A phenylalanine on a strand of PqqD, the peptide chaperone of pyrroloquinoline quinone biosynthesis from Methylobacteriaceae, marks a site where that strand meets a helix. The binder is a 118-residue nanobody. Every structure here, and every gain, loss or tie, is a computational estimate rather than a measurement.

Target sequence: MAAGDRPRLPRGVRLRNDETRGKWVLLAPERTFDLDDNAVAVLKLVDGARSVADIADELGKTYAADPRAIEADILVMLEGLAEKRVLER

Starting nanobody: QVQLQESGGGLVQAGGSLRLSCAASGTTVNIPYIGWYRQAPGKERELVAGIISYFVKEYADSVKSRFTISRDNAKNTVYLQMNSLKPEDTAVYYCAASLDLRSKEYYWGQGTQVTVSS

Predicted complex (target, then binder):
């Protein structure tokens, strides 16, 4: 996963609000991924058009935080999701 | 060299609870993935739950809402809280860790037996 990659959710993987439990999840075949608030904020911007750098820039503006520090953190998370085949580079 | 030590297994009645622990040692770096797998006799090892990069918790659908994975970063220890246990949860539970998510190389513990009686 690199800052210039434009990640997307693969077919069969969906970001959903589970209103019964009051949390956001990724739904995948036979697996569910529970997301903390930071993961939700990142994944809502994952659309196959924004680069990881673009996502970090937007989150930096929204939270008044260093976008390069955000980029480093989310690259690790997005690499993990890609390895678990619930994210495409 | 990374070593993983599972503990907390045992015999429990259906509907009961157990808490498994996985203590990681032999490294000072953050471990980007730690997870729990299980293997029943005559079956293949299967995912139970995992923690990815501290932000994402993965669960097999068969254990969702009954099991909770958590991590104590100060102790480099991962826990599996297992509630509402069923006889079909009977298995050897293994802790697994990956230091590089791209390598697909895992370090495995020795396993801890969980037996759920009806």
């Amino acid at each position: 996963m690199a800052a210039g990659d434009r990640p997307r959710l693969p077919r069969g993987v969906r970001l959903r609000n589970d209103e019964t439990r009051g949390k956001w999840v990724l739904l995948a075949p036979e697996r569910t991924f529970d997301l903390d608030d930071n993961a939700v904020a990142v994944l809502k911007l994952v659309d196959g058009a924004r680069s990881v750098a673009d996502i970090a820039d937007e989150l930096g503006k929204t939270y008044a935080a260093d976008p390069r520090a955000i980029e480093a953190d989310i690259l690790v998370m997005l690499e993990g999701l890609a390895e678990k085949r619930v994210l495409e580079r | 060299q990374v070593q993983l030590q599972e503990s907390g297994g045992g015999l429990v009645q259906a509907g009961g609870s157990l808490r498994l622990s996985c203590a990681a040692s032999g490294t000072t770096v953050n471990i980007p993935y730690i997870g729990w797998y299980r293997q029943a006799p005559g079956k293949e090892r299967e995912l139970v739950a995992g923690i990815i990069s501290y932000f994402v918790k993965e669960y097999a659908d068969s254990v969702k809402s009954r099991f909770t994975i958590s991590r104590d970063n100060a102790k480099n220890t991962v826990y599996l809280q297992m509630n509402s246990l069923k006889p079909e949860d009977t298995a050897v539970y293994y802790c697994a860790a990956s230091l590089d998510l791209r390598s697909k190389e895992y370090y495995w513990g020795q396993g801890t037996q969980v037996t759920v009686s009806s």

Residues are numbered sequentially along each chain, not by an antibody scheme. At the start, the nanobody's CDR2 and adjoining framework form backbone hydrogen bonds with target Glu30, Thr32, Asp34 and Asp36, flanking that phenylalanine, Phe33. CDR3 reaches the target helix around Gly80. All mutations are in the nanobody.

## Candidate 1

Would mutating valine 56 to methionine make the nanobody hold the target more firmly? No, less firmly, by prediction. In CDR2, Val56 nestles among target Phe33, Leu35, Met77 and Leu81. Methionine keeps three of these partners but loses Phe33, suggesting that a long, unbranched chain fits this hydrophobic patch less well.

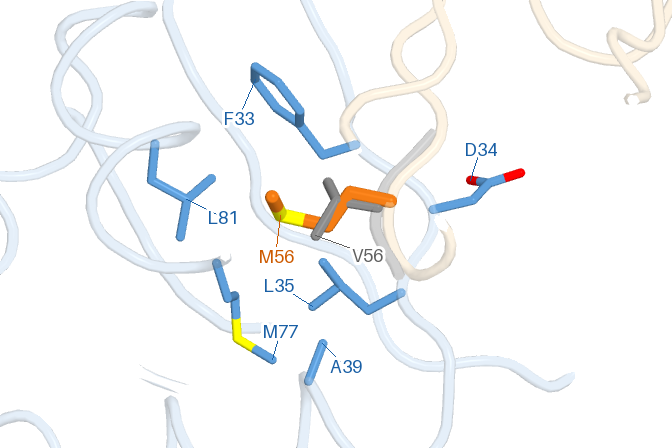
Valine 56 to methionine, with the old side chain gray, the new one orange, and target residues including Phe33 and Leu81 blue. These views use one predicted model apiece and draw its polar contacts as dashes; the text follows the consensus of the predictions, so the two can differ.

## Candidate 2

Compared with the running best, does lysine 57 to asparagine improve binding? No, predicted binding is on a par, and lysine stays. Both residues hydrogen-bond to target Asp34 backbone to backbone, which probably explains why the side chain matters little.

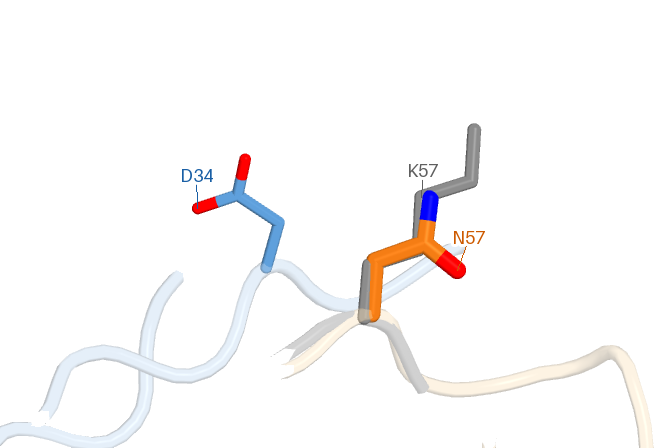
Lysine 57 to asparagine, beside target Asp34.

## Candidate 3

Up, down or flat: how does leucine 101 to tyrosine affect binding? Flat, as computed. Leu101 in CDR3 rests on target Gly80, and tyrosine also reaches Glu79 and Glu83. Binder Tyr106 gains a hydrogen bond to target Glu83, but binder Arg102 loses contact with Glu79. These changes may cancel, and leucine stays.

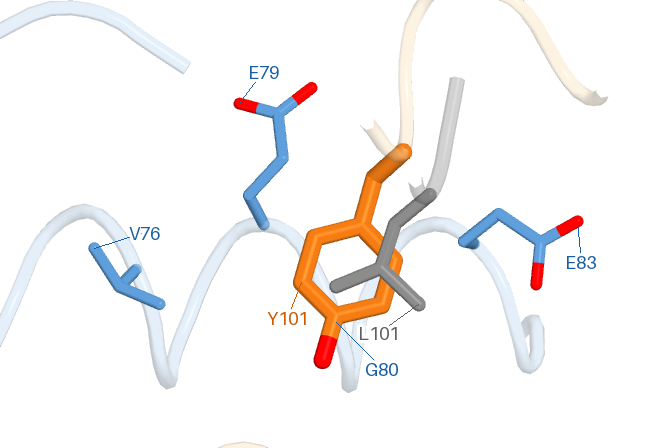
Leucine 101 to tyrosine, with target Glu79, Gly80 and Glu83.

## Candidate 4

Would serine 98 to isoleucine bind more weakly than the running best, or more strongly? More strongly, the prediction says. Ser98 in CDR3 has no lasting contact with the target, whereas isoleucine lies against target Glu83. The larger hydrocarbon side chain plausibly covers the nonpolar part of that glutamate. This mutation is carried forward.

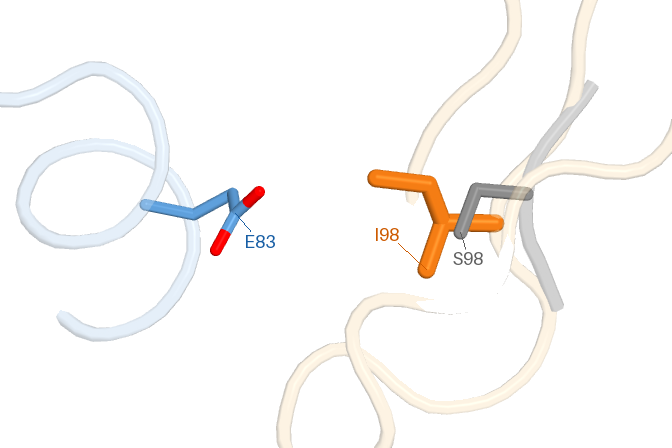
Serine 98 to isoleucine, beside target Glu83.

## Candidate 5

Is valine 56 to isoleucine a gain-of-affinity mutation? No, predicted affinity is about the same, so valine stays. Isoleucine keeps all of valine's target partners, including Phe33, and adds Ala39. Unlike methionine, it branches near the backbone as valine does, which may preserve the fit.

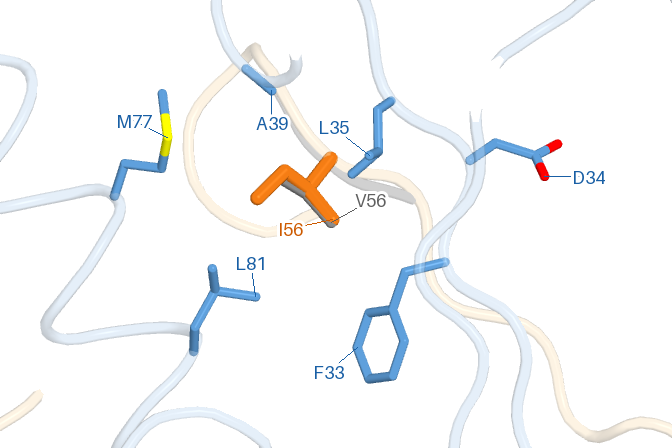
Valine 56 to isoleucine, among target Phe33, Leu35, Ala39, Met77 and Leu81.

## Candidate 6

What is the expected outcome of lysine 104 to arginine? Binding is expected to be about unchanged. In the running best, Lys104 of CDR3 leans against target Glu83, and arginine does likewise. One long, positive side chain seems to serve as well as the other, and lysine stays.

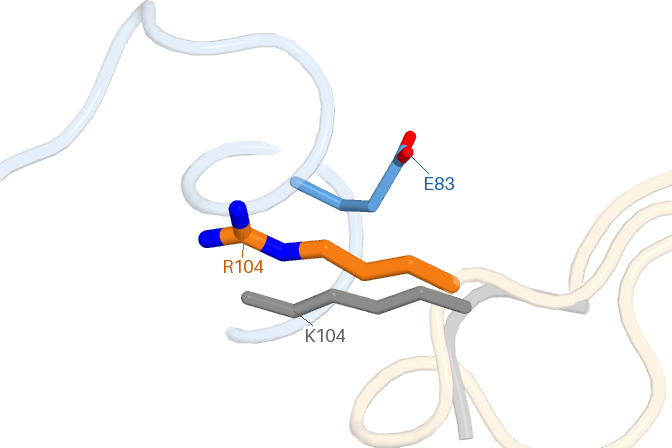
Lysine 104 to arginine, beside target Glu83.

## Candidate 7

Would isoleucine 52 to arginine give a firmer hold? No, the predicted hold is far weaker. Ile52 in CDR2 touches both Phe33 on the target's strand and Gly80 on its helix. With arginine, no reliable bound arrangement emerges, so there are no new contacts to read. A long, charged group probably suits this nonpolar spot poorly.

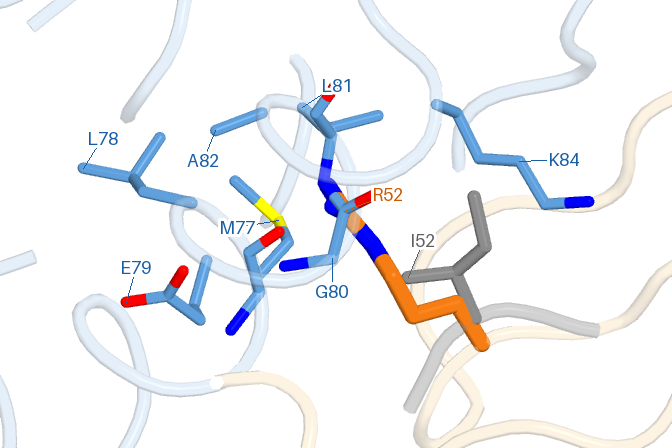
Isoleucine 52 to arginine, laid onto the earlier design's pose, with target Met77, Gly80, Leu81 and Lys84.

## Candidate 8

Against the running best, does isoleucine 52 to aspartate improve binding? No, predicted binding declines sharply, and the nanobody's placement is again uncertain. Aspartate is much shorter than arginine, so excess length cannot explain both results. Burying a charge beside target Phe33 is likely to be costly.

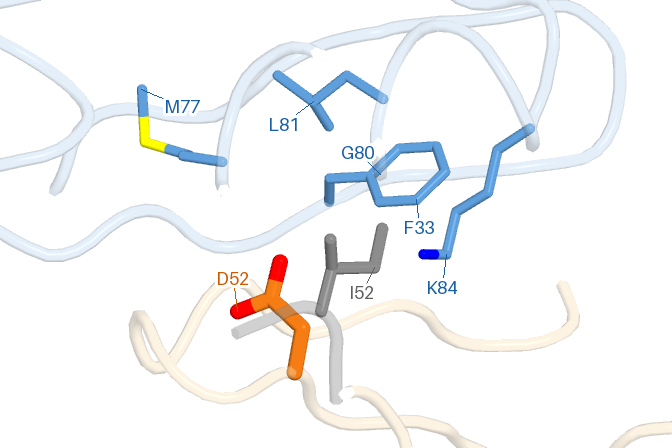
Isoleucine 52 to aspartate, with target Phe33, Gly80 and Leu81.

## Candidate 9

Does isoleucine 52 to tyrosine send binding up, send it down or leave it flat? Far down, by prediction, with no trustworthy model of the complex. Tyrosine is uncharged, but its ring may be too bulky for the space by target Phe33 and Gly80.

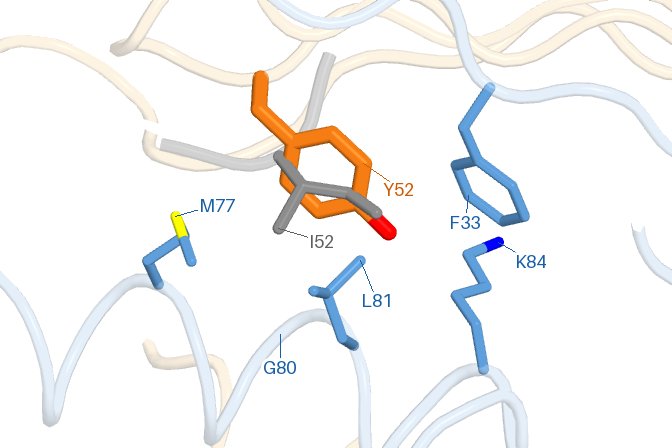
Isoleucine 52 to tyrosine, with target Phe33, Gly80 and Leu81.

## Candidate 10

Would serine 53 to arginine make binding weaker or stronger? Weaker, as modelled. In the running best, Ser53 of CDR2 touches target Met77, while arginine touches Val76 instead. Other contacts disappear: binder Leu47 with target Arg31, binder Ile52 with target Phe33, and binder Phe55 with target Asp36. The large side chain may shift the nanobody along the site, and serine stays.

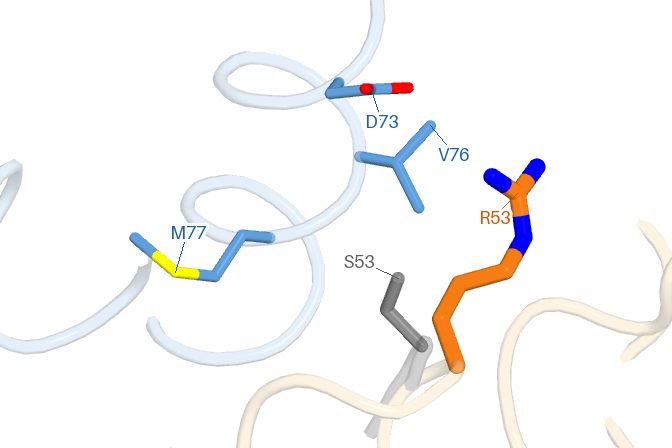
Serine 53 to arginine, with target Asp73, Val76 and Met77.

## Candidate 11

Does isoleucine 52 to leucine raise affinity? No, it greatly reduces predicted affinity. Leucine keeps target Gly80 but trades Phe33 for Leu81, and binder Val56 loses its own contact with Leu81. Since leucine and isoleucine match in size and are both hydrophobic, the position of the branch appears to matter.

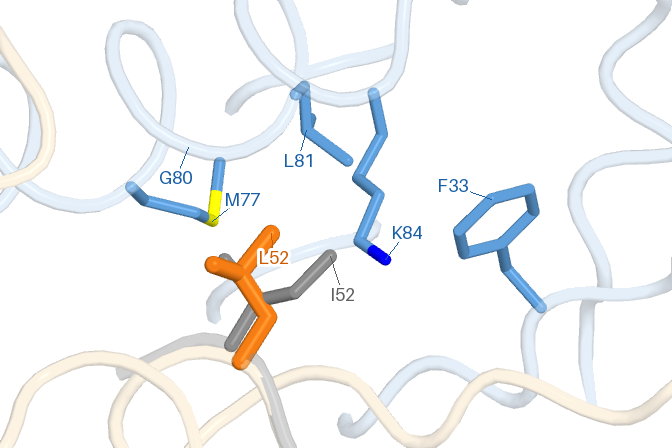
Isoleucine 52 to leucine, with target Phe33, Gly80 and Leu81.

## Candidate 12

What should be expected of tyrosine 106 to glutamine? Much diminished binding is predicted, so tyrosine stays. Tyr106 in CDR3 only grazes target Glu83 and Lys84, and glutamine makes no persistent contact. Such faint contacts do not explain so large a loss, though the ring might help support the loop.

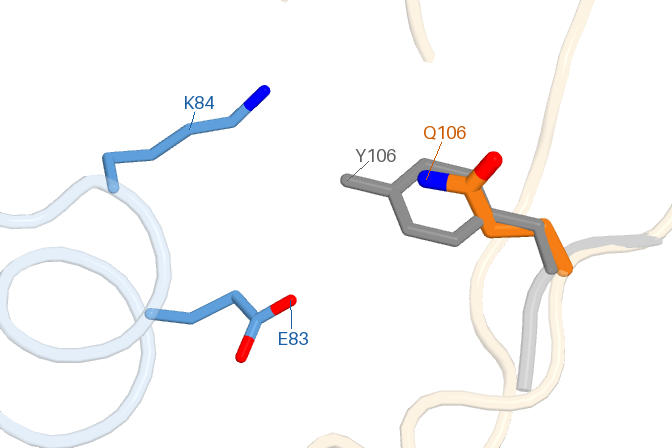
Tyrosine 106 to glutamine, with target Glu83 and Lys84.

## Candidate 13

With tyrosine 54 to arginine, would the nanobody hold on more firmly? Yes, more firmly, by prediction. Tyr54 in CDR2 merely brushes target Asp36, whereas arginine forms a salt bridge with target Asp73. Its reach and positive charge seem to suit this acidic part of the site. Arg54 joins Ile98 in the running best.

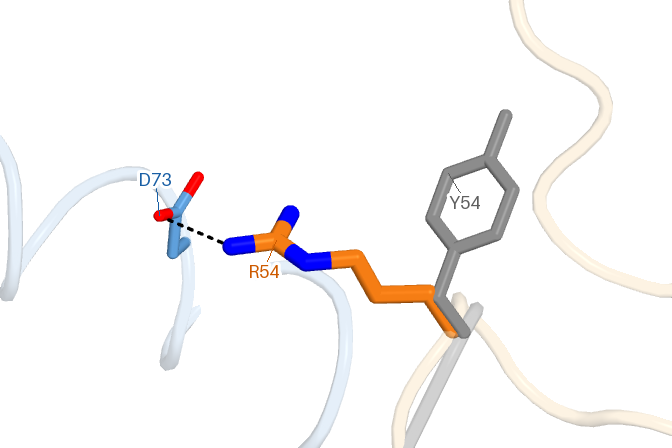
Tyrosine 54 to arginine, beside target Asp73.

## Candidate 14

Does isoleucine 52 to threonine improve on the running best? No, computed binding declines steeply, and the nanobody cannot be placed with confidence. Threonine branches near the backbone like isoleucine, but it is smaller and polar. Branching alone apparently cannot replace isoleucine's fit against target Phe33 and Gly80.

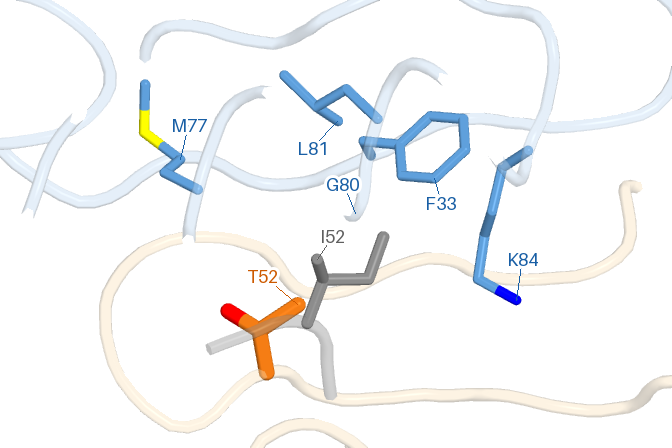
Isoleucine 52 to threonine, with target Phe33, Gly80 and Leu81.

## Candidate 15

Up, down or flat: where does arginine 102 to lysine take binding? Flat, in the prediction. Either CDR3 residue lies against target Glu79, so a long, positive side chain seems adequate with either tip. Arginine stays.

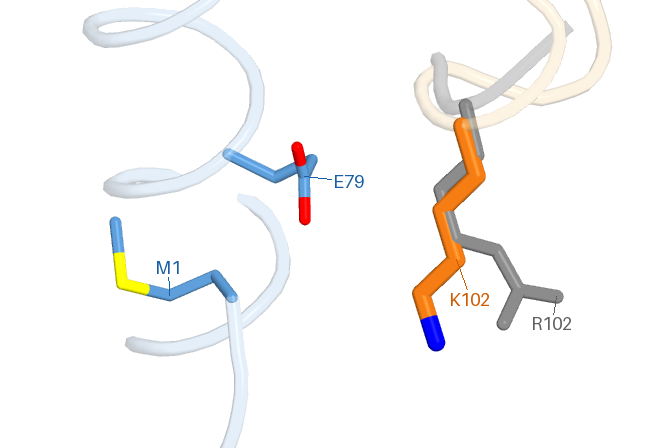
Arginine 102 to lysine, with target Met1 and Glu79.

## Candidate 16

Would phenylalanine 55 to histidine give weaker binding than the running best, or stronger? Stronger, as computed. Phe55 in CDR2 makes a backbone hydrogen bond with target Asp36 and sits against Asp36, Asn38, Asp73 and Met77. Histidine keeps all of this and adds hydrogen bonds to both aspartates. A polar ring probably suits these acidic neighbours better, and the mutation is kept.

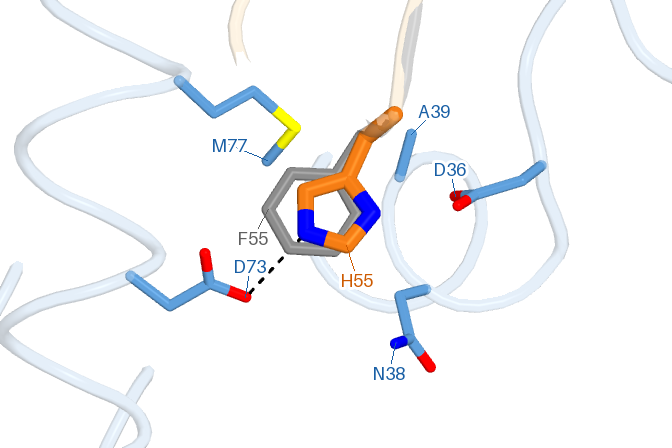
Phenylalanine 55 to histidine, with target Asp36, Asn38, Asp73 and Met77.

## Candidate 17

Is lysine 104 to glycine a gain-of-affinity mutation? No, modelled affinity is about unchanged, and lysine stays. Glycine retains only a faint contact with target Glu83, while binder Tyr106 gains a hydrogen bond to target Lys84. Either that bond compensates, or the Lys104 side chain may contribute little.

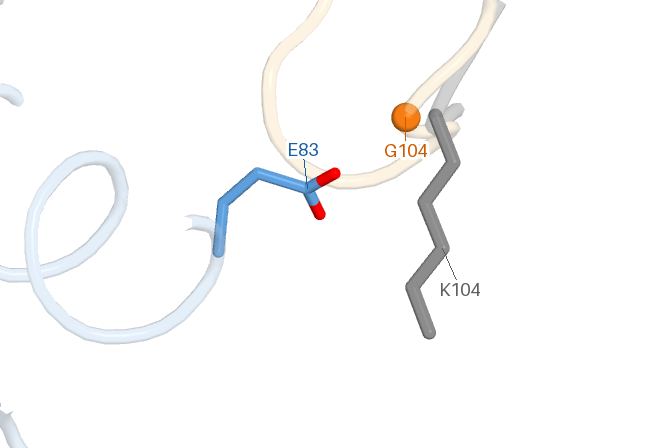
Lysine 104 to glycine, beside target Glu83.

## What this target favors

The overall best design carries serine 98 to isoleucine, tyrosine 54 to arginine and phenylalanine 55 to histidine. It is predicted to bind far better than the starting nanobody, and its interface is modelled with confidence.

Final nanobody: QVQLQESGGGLVQAGGSLRLSCAASGTTVNIPYIGWYRQAPGKERELVAGIISRHVKEYADSVKSRFTISRDNAKNTVYLQMNSLKPEDTAVYYCAAILDLRSKEYYWGQGTQVTVSS

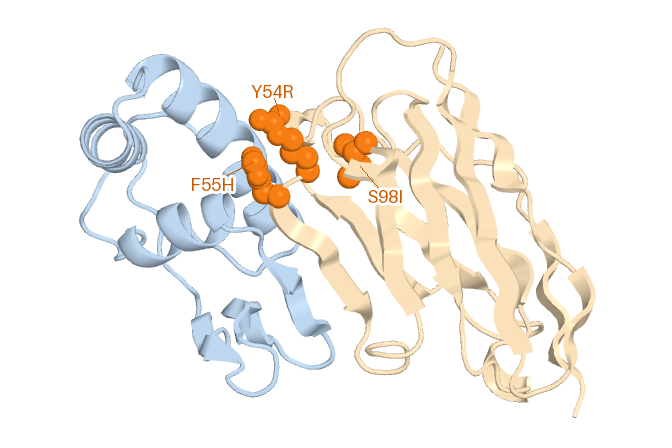
The whole final complex, with the target pale blue, the binder pale orange and the side chains that differ from the start as orange spheres.

The predictions favor a binder whose residues 55, 57, 59 and 61 pair with the target's backbone from Glu30 to Asp36, with closely fitted hydrophobic side chains beside target Phe33. Position 52 needs isoleucine, as every replacement tried fares far worse, even leucine. Position 56 accepts valine or isoleucine. Binder Glu58 forms salt bridges with target Arg31 and Lys84, although no candidate tests their worth.

Around this core, the predictions favor arginine at 54 for target Asp73, a hydrogen-bonding ring at 55 for target Asp36 and Asp73, and a hydrophobic side chain at 98 against target Glu83. Binder positions 57, 101, 102 and 104 tolerate the mutations tried without clear gain. The predictions argue against methionine at 56, arginine in place of the small serine at 53, glutamine in place of the ring at 106, and any change of shape or polarity at 52.